How does an antibody grip a surface where acidic side chains lie among greasy ones? This site on a VOC family protein from Halorussus mixes glutamates with methionine, valine and leucine, so a binder must cover nonpolar atoms without stranding charges away from water.

The target sequence: MELREVAIFTDDVLTTTKFYERVVGEPEVAEESMALFDVEGVEVLVHETYDPVPGDLPCEDHYTFAVADVDEAFARLSETNLSVHREPADYDWGRSAYLRHPDGRIVEITSA

The starting antibody Fv: VH: QVQLQQSGPRLVRPSQTLSLTCAISGDSVTNKAIYWSWIRQSPSRGLEWLGRTLYYKFPYNYYAVSVKSRITVNPDTSRNQFTLQLNSVTPEDTALYYCARLKFIKISNFVFDYWGQGTLVTVSS VL: QSALTQPASVSGSPGQSITISCTGTSSVLGDDNSVSWYQQHPDKAPKVLLYDTSKRPSGVSSRFSGSKSGNTASLTISGLQAEDQADYHCSSSVHSIGTVFGGGTKLTVL

Modelled complex:
């Protein structure tokens, strides 16, 4: 399991992008709705917020961990005190699952 | 070597949808550092940027204000191509259409480093 | 009509130097904006000539140079050659708007 991505959701992408540029250096790409920074192989995604409807991906700050087998990792983690936000499913970027910590934070588990 | 090959009909009637395809070789439509763009050229307007798409997990699209209500740019990850759809065309949309690769350099700094061959689209009855 | 203003035409003789200007507002060509330049021969697609105001891609002659001062970018062609006869377009990527192009300049080599 390795940290793959840190997602940061903001109403002000430009200001947030310029802040992280000062902290970690130039982005790989930056535009009106998003920016990407490569920090030692971890993607830092700055993304505009949106109003989610049922079925949308999380519009909340979260960490993404890559694993060899999402279903196996999900089954093991589901035996712990974590709630399911989104069960394992196939997406364009791979297989992913979303879990919610009791304090409300989101974690994504994605395929390597 | 990056190459962009355009295809699509050259004659479109008013009120119909103009649809063009740009096939990519030597790069990927999913390259997260690259925007895939449509530009048109006419004697009255010169070069006019229409819109672009960047793919990272899903497409991030951005469109020129002048066409925003009528335009869609879609990546096709399975065929390594992207499309332009422009709805409700009029004769004012008659132009030479280009696809182009838009490379990010730094904030507010981009370059169109590879262009397709161009497609002259005539909108008339 | 265009947010970037270029002269409609310029001319020069072989061996001379010429300059093509590109002027915009501070929101389009101010300190935070870079310019790119494209050369377009008849019936051909544009080809990048300069980017980031003054940088040349591999394969572009050092006879082409660029600069920006205030809200005006300049393309300079030294040692003018017959094959330089073409249209030249400036462009700026503008935050919140996207990309804008100048109206283009037709260069004639006499």
């Amino acid at each position: 399991m390795e940290l793959r991505e840190v997602a940061i959701f903001t109403d002000d992408v430009l200001t947030t992008t310029k802040f992280y540029e000062r902290v970690v250096g130039e982005p790989e790409v930056a535009e009106e709705s998003m920016a990407l920074f490569d920090v030692e192989g971890v993607e830092v995604l700055v993304h505009e917020t949106y109003d989610p409807v049922p079925g949308d991906l999380p519009c909340e700050d979260h960490y993404t961990f890559a694993v060899a087998d999402v279903d196996e990792a999900f089954a093991r983690l589901s035996e712990t005190n974590l709630s399911v936000h989104r069960e394992p499913a196939d997406y364009d970027w791979g297989r992913s699952a979303y879990l919610r910590h009791p304090d409300g934070r989101i974690v994504e588990i994605t395929s390597a | 070597q990056v190459q962009l090959q355009q295809s699509g009909p050259r004659l479109v009637r008013p009120s119909q949808t103009l649809s063009l395809t740009c096939a990519i070789s030597g790069d990927s439509v999913t390259n997260k550092a690259i925007y895939w763009s449509w530009i048109r050229q006419s004697p009255s307007r010169g070069l006019e940027w229409l819109g672009r798409t960047l793919y990272y997990k899903f497409p991030y699209n951005y469109y020129a204000v002048s066409v925003k209500s009528r335009i869609t740019v879609n990546p096709d990850t399975s065929r390594n191509q992207f499309t332009l759809q422009l709805n409700s065309v009029t004769p004012e949309d008659t132009a030479l259409y280009y696809c182009a690769r838009l490379k990010f350099i730094k904030i507010s700094n981009f370059v169109f480093d590879y262009w397709g061959q161009g497609t002259l689209v005539t909108v008339s009855s | 009509q265009s947010a970037l203003t270029q002269p409609a035409s310029v001319s020069g003789s072989p061996g001379q130097s010429i300059t093509i200007s590109c002027t915009g507002t501070s929101s389009v060509l101010g300190d935070d904006n870079s310019v790119s330049w494209y050369q377009q021969h008849p019936d051909k697609a544009p080809k990048v000539l300069l980017y980031d105001t003054s940088k040349r891609p591999s394969g572009v002659s050092s006879r082409f140079s660029g600069s920006k001062s205030g809200n005006t970018a300049s393309l300079t062609i030294s040692g003018l050659q017959a094959e330089d006869q073409a249209d030249y377009h400036c462009s700026s990527s503008v935050h919140s708007i996207g990309t804008v192009f100048g109206g283009g300049t037709k260069l004639t080599v006499l």

HC and LC mark the binder's heavy and light chains, and numbering is sequential along each chain. All structures and effects on binding are computational judgments of a modelled interface, with nothing measured.

Problem: HC Y55 grazes target D92, and HC F104 in CDR-H3 lies against target P27, E28, V29 and A30. Characterise the binding outcome of HC Y55R/F104L.

Solution: Greatly impaired binding is predicted. The mutant has no reliable placement, so contacts cannot show which lost ring matters. The start remains the best design so far.

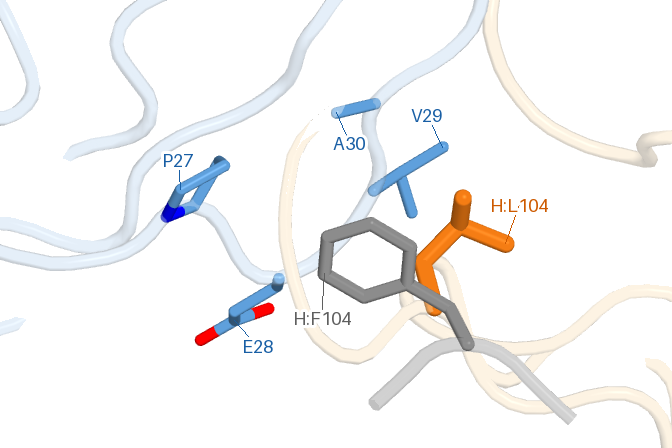
HC F104L beside target P27 to A30, with the old side chain gray, the new one orange and target residues blue. In every panel, a dashed line is a polar contact in that particular model; the text follows the consensus of the predictions, so the two can differ.

Problem: HC Y56 in CDR-H2 hydrogen-bonds to target E5 and covers target M34, L36 and L45. LC H95 in CDR-L3 touches target L14 and E32. Does HC Y56N with LC H95F hold on as well as before?

Solution: No, it is predicted to hold far less well, and its position is uncertain. Asparagine may be too small to cover the nonpolar patch, though either mutation could be responsible.

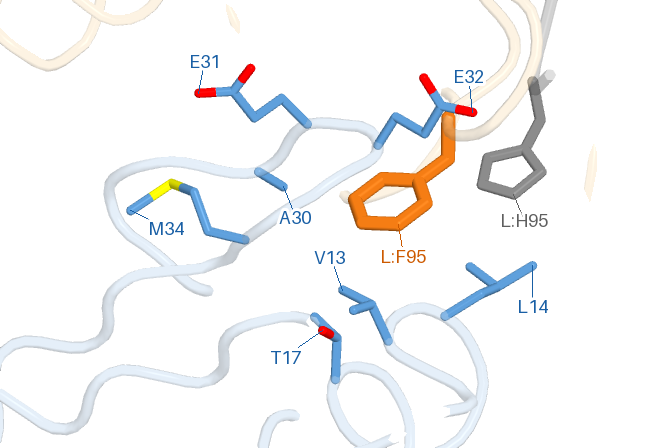
LC H95F near target L14, E32 and their neighbours.

Problem: HC Y60 in CDR-H2 touches target M34 and hydrogen-bonds to target H47, while HC F104 spans target P27 to A30. Is HC Y60L/F104Y enhancing, neutral or detrimental for affinity?

Solution: Strongly detrimental, by prediction. No trustworthy arrangement emerges. Leucine cannot supply the hydrogen bond, and the added hydroxyl may be awkward to bury, but these costs are not separated.

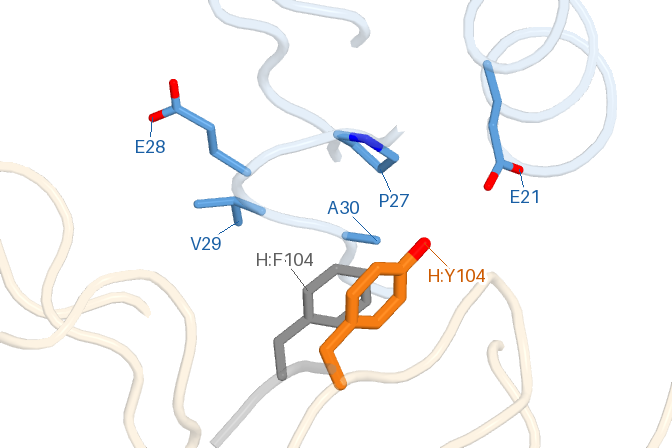
HC F104Y with target E21 and P27 to A30.

Problem: HC K32 in CDR-H1 touches target L36 and forms a salt bridge with target E43. HC Y56 joins target E5 to the nonpolar patch. What is the binding outcome of HC K32R/Y56M?

Solution: Predicted binding is impaired, with no dependable geometry. Arginine keeps the charge while methionine gives up both ring and hydroxyl, making the latter the likelier cause. The start still stands.

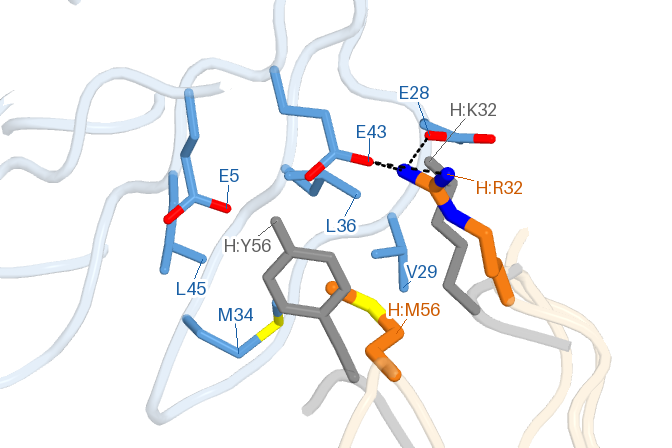
HC K32R/Y56M among target E5, M34, L36, E43 and L45.

Problem: LC H95 rests against target L14 and E32, and LC S96 makes a backbone hydrogen bond to that glutamate. Does LC H95R/S96G hold the target as well?

Solution: Yes, and it is predicted to hold better, so both mutations are kept. Arginine retains the packing and adds a hydrogen bond to the target E32 backbone, while glycine preserves the existing bond. The salt bridge from HC R52 to target E31 disappears. A longer donor and a more flexible neighbour may together fit this acidic loop better.

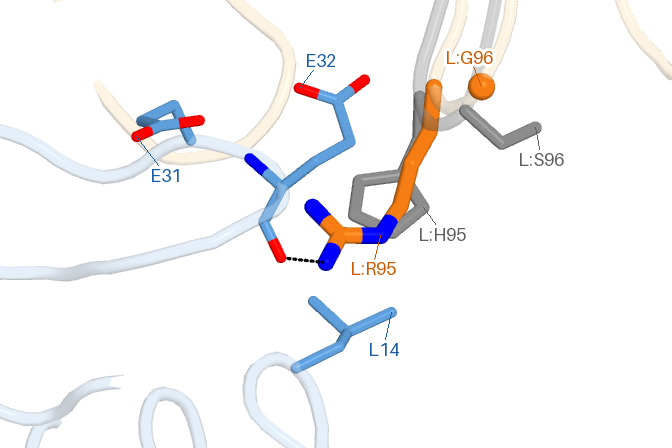
LC H95R/S96G beside target L14, E31 and E32.

Problem: HC A33 in CDR-H1 only brushes target E28 and V29, and HC F58 in CDR-H2 hardly reaches target W93. Classify the effect of HC A33T/F58Y on affinity.

Solution: Enhancing, as computed, and both are carried forward. Threonine meets target E28, tyrosine leans on target W93 and hydrogen-bonds to target H47, and the HC R52 salt bridge returns. Each modest extension plausibly closes a gap, though their shares are unknown.

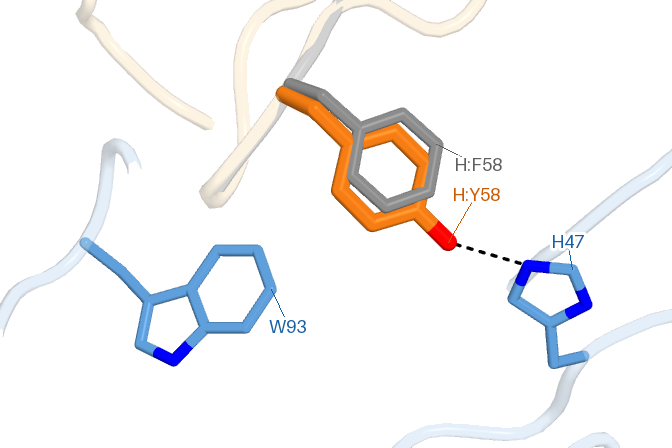
HC F58Y with target H47 and W93.

Problem: HC Y60 now packs against target M34 and H47, while HC S108 in CDR-H3 makes no lasting contact. Characterise binding after HC Y60W/S108N.

Solution: Improved binding is predicted, making this the best design so far. Tryptophan also reaches target S33 and L45, asparagine stays out of contact, and HC T33 leaves target E28. The broader ring may help, but an indirect effect of asparagine on its loop is also possible.

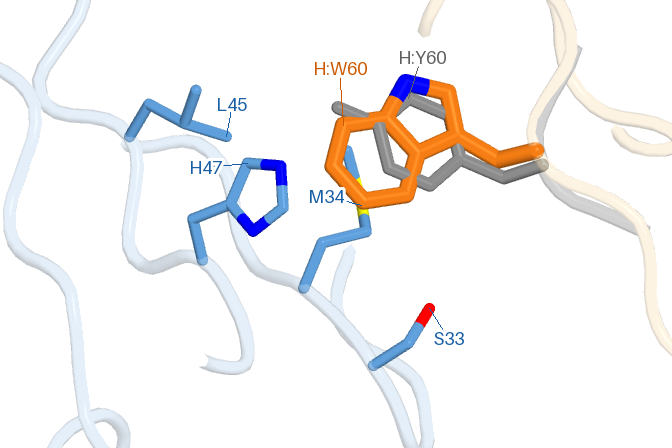
HC Y60W with target S33, M34, L45 and H47.

Problem: HC W60 touches target S33, M34, L45 and H47, and HC F104 covers target P27 to A30. Does HC W60Y/F104Y hold on as well?

Solution: No, its predicted hold is weaker, and it is dropped. HC Y60 gives up target S33 and L45, and HC Y104 loses target P27. These packing losses may outweigh a new salt bridge from HC K32 to target E28 and contact between HC L54 and target M34.

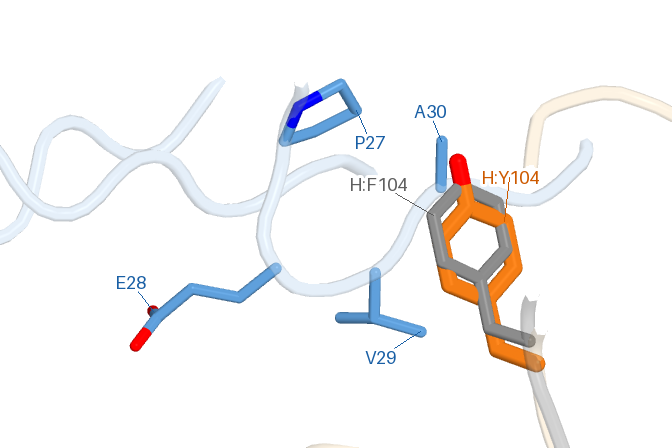
HC F104Y beside target P27, E28, V29 and A30.

Problem: HC Y35 in CDR-H1 sits against target V29 and E31. Is HC Y35P enhancing, neutral or detrimental?

Solution: Enhancing for predicted affinity, and it is kept. Proline retains only target E31, but HC T33, L54 and I107 gain contact with target E28, M34 and K18, respectively. Removing bulk or restraining the backbone probably lets the surrounding loops settle closer.

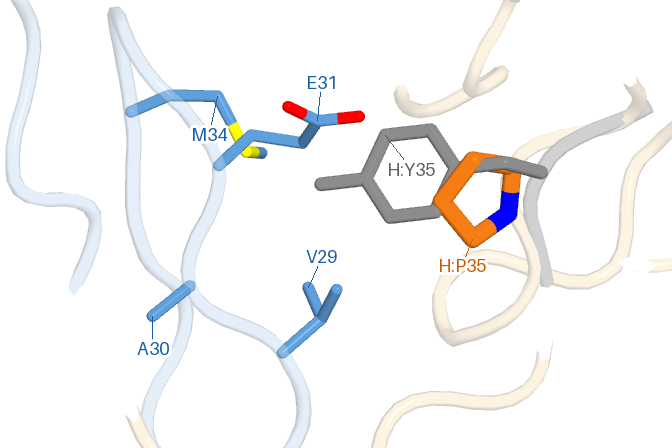
HC Y35P near target V29, A30, E31 and M34.

Problem: HC F110 in CDR-H3 just skims target A30. What binding outcome follows HC F110I?

Solution: Predicted binding is essentially unchanged, and the mutation is not kept. Isoleucine makes no consistent contact. Elsewhere, gains and losses seem to cancel: HC I107, for example, trades target T17 and E21 for L14.

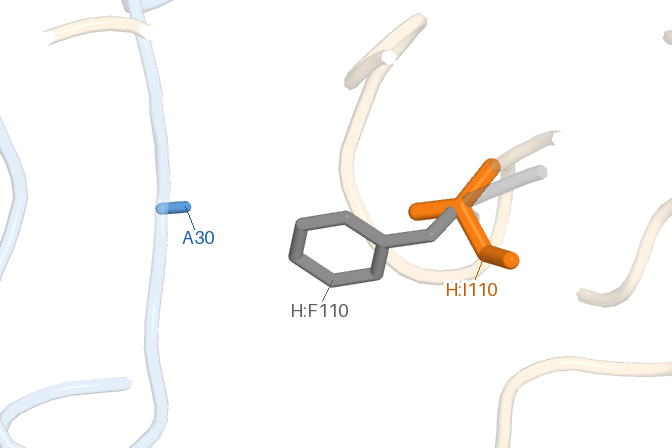
HC F110I beside target A30.

Problem: HC F104 lies along target P27 to A30. LC R95 touches target L14, hydrogen-bonds to the backbone of target E31 and E32, and now pairs with the latter's charge. Does HC F104H with LC R95I hold on as well?

Solution: No, it is expected to hold less well and is set aside. Histidine hydrogen-bonds to the backbone of target E28 and A30 and touches V29, but loses P27. Isoleucine contacts target L14 and A30 to E32 without arginine's polar bonds. The new interactions, including a salt bridge from LC D32 to target K18, apparently cannot repay the combined losses.

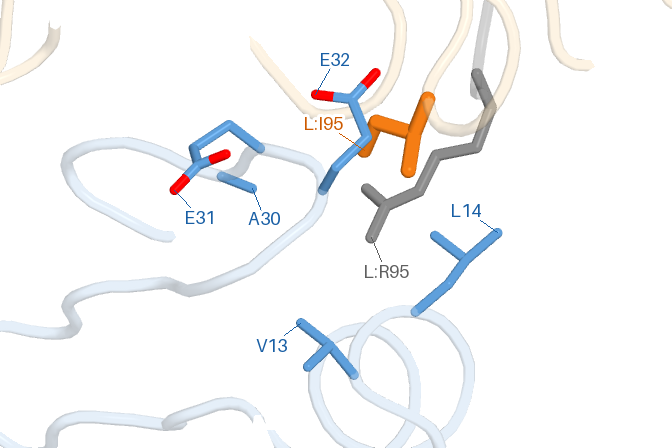
LC R95I among target V13, L14, A30, E31 and E32.

Problem: HC F104 contacts target P27, E28, V29 and A30. Classify the effect of HC F104M on affinity.

Solution: Neutral in the prediction, so phenylalanine stays. Methionine keeps target P27, V29 and A30, suggesting that nonpolar reach matters more here than aromaticity.

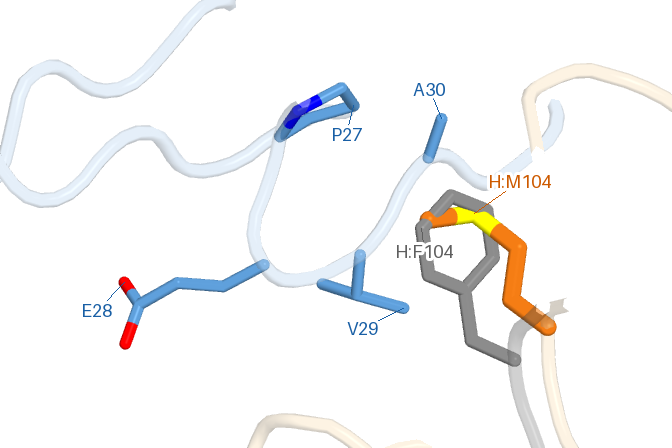
HC F104M along target P27 to A30.

Problem: HC W60 now touches target S33, M34 and H47, and LC R95 engages target L14, E31 and E32. Characterise binding for HC W60Y with LC R95Y.

Solution: Computed binding is about the same, and neither is adopted. HC Y60 keeps target M34 and H47. LC Y95 lacks the salt bridge but retains the packing and the hydrogen bond to the target E32 backbone, so positive charge appears dispensable there.

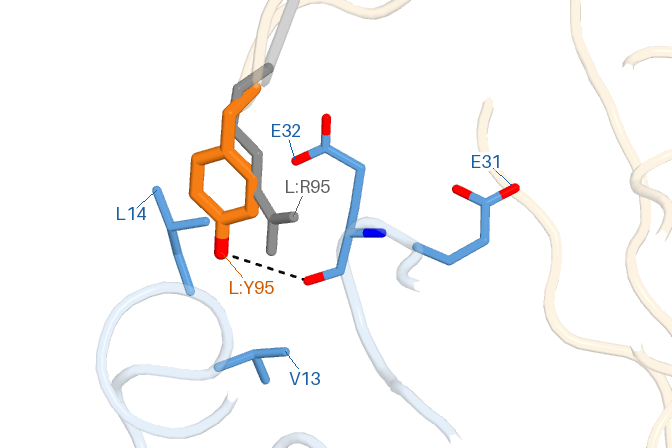
LC R95Y with target V13, L14, E31 and E32.

Problem: HC T33 rests on target E28, and HC W60 on target S33, M34 and H47. Does HC T33A/W60Y hold on as well as before?

Solution: Yes, about as well by prediction, leaving the best design so far in place. Alanine scarcely reaches target E28 and V29, while tyrosine touches target M34 and hydrogen-bonds to target H47. That bond may offset the reduced packing.

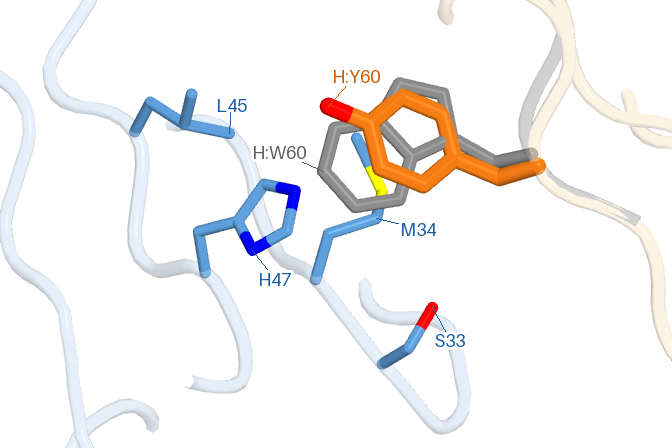
HC W60Y near target S33, M34, L45 and H47.

Problem: With HC T33 again on target E28 and HC W60 on target S33, M34 and H47, is HC T33H/W60Y enhancing, neutral or detrimental?

Solution: Neutral for modelled affinity, and it is not carried forward. Histidine touches and hydrogen-bonds to target E28, and tyrosine keeps target M34 and H47. Both positions seem to allow some variety, although opposing effects could be cancelling.

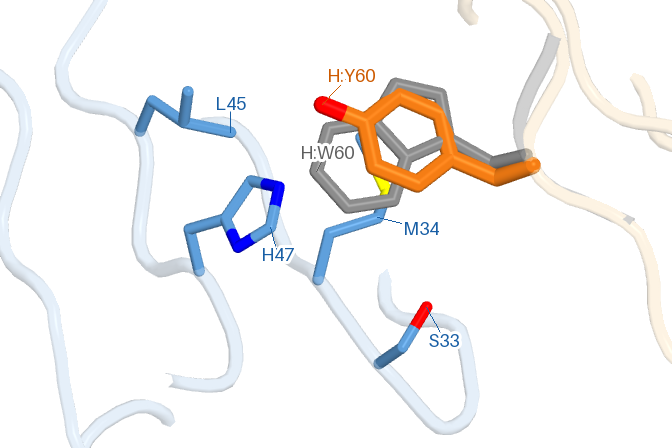
HC W60Y beside target S33, M34, L45 and H47.

The best design overall carries HC A33T/Y35P/F58Y/Y60W/S108N and LC H95R/S96G. Its interface is confidently modelled, and it is predicted to bind far better than the start.

Its sequence: VH: QVQLQQSGPRLVRPSQTLSLTCAISGDSVTNKTIPWSWIRQSPSRGLEWLGRTLYYKYPWNYYAVSVKSRITVNPDTSRNQFTLQLNSVTPEDTALYYCARLKFIKINNFVFDYWGQGTLVTVSS VL: QSALTQPASVSGSPGQSITISCTGTSSVLGDDNSVSWYQQHPDKAPKVLLYDTSKRPSGVSSRFSGSKSGNTASLTISGLQAEDQADYHCSSSVRGIGTVFGGGTKLTVL

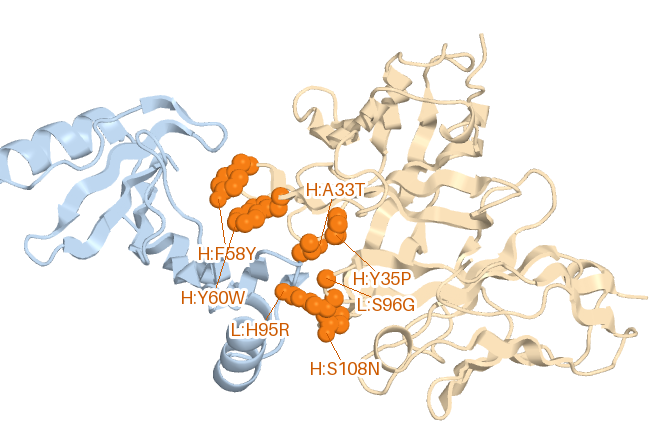
The final complex, with the target pale blue, the binder pale orange and side chains that differ from the start as orange spheres.

What does this target want from a binder? The predictions favor an aromatic CDR-H2: HC Y56 over target M34, L36 and L45 with a hydrogen bond to E5, HC Y58 between target H47 and W93, and tryptophan or tyrosine at HC 60. Basic residues meet the surrounding acids, with HC K32 at target E43, HC R52 at target E31, and HC K57 at target E5 and E108.

They also favor phenylalanine or methionine at HC 104, reaching target P27, and proline over tyrosine at HC 35. At LC 95, next to LC G96, arginine or tyrosine can bond to the target E32 backbone. The changes to avoid, although all are judged in double mutants, are removing the ring at HC 56 or 60, placing leucine, tyrosine or histidine at HC 104, and making LC 95 purely nonpolar.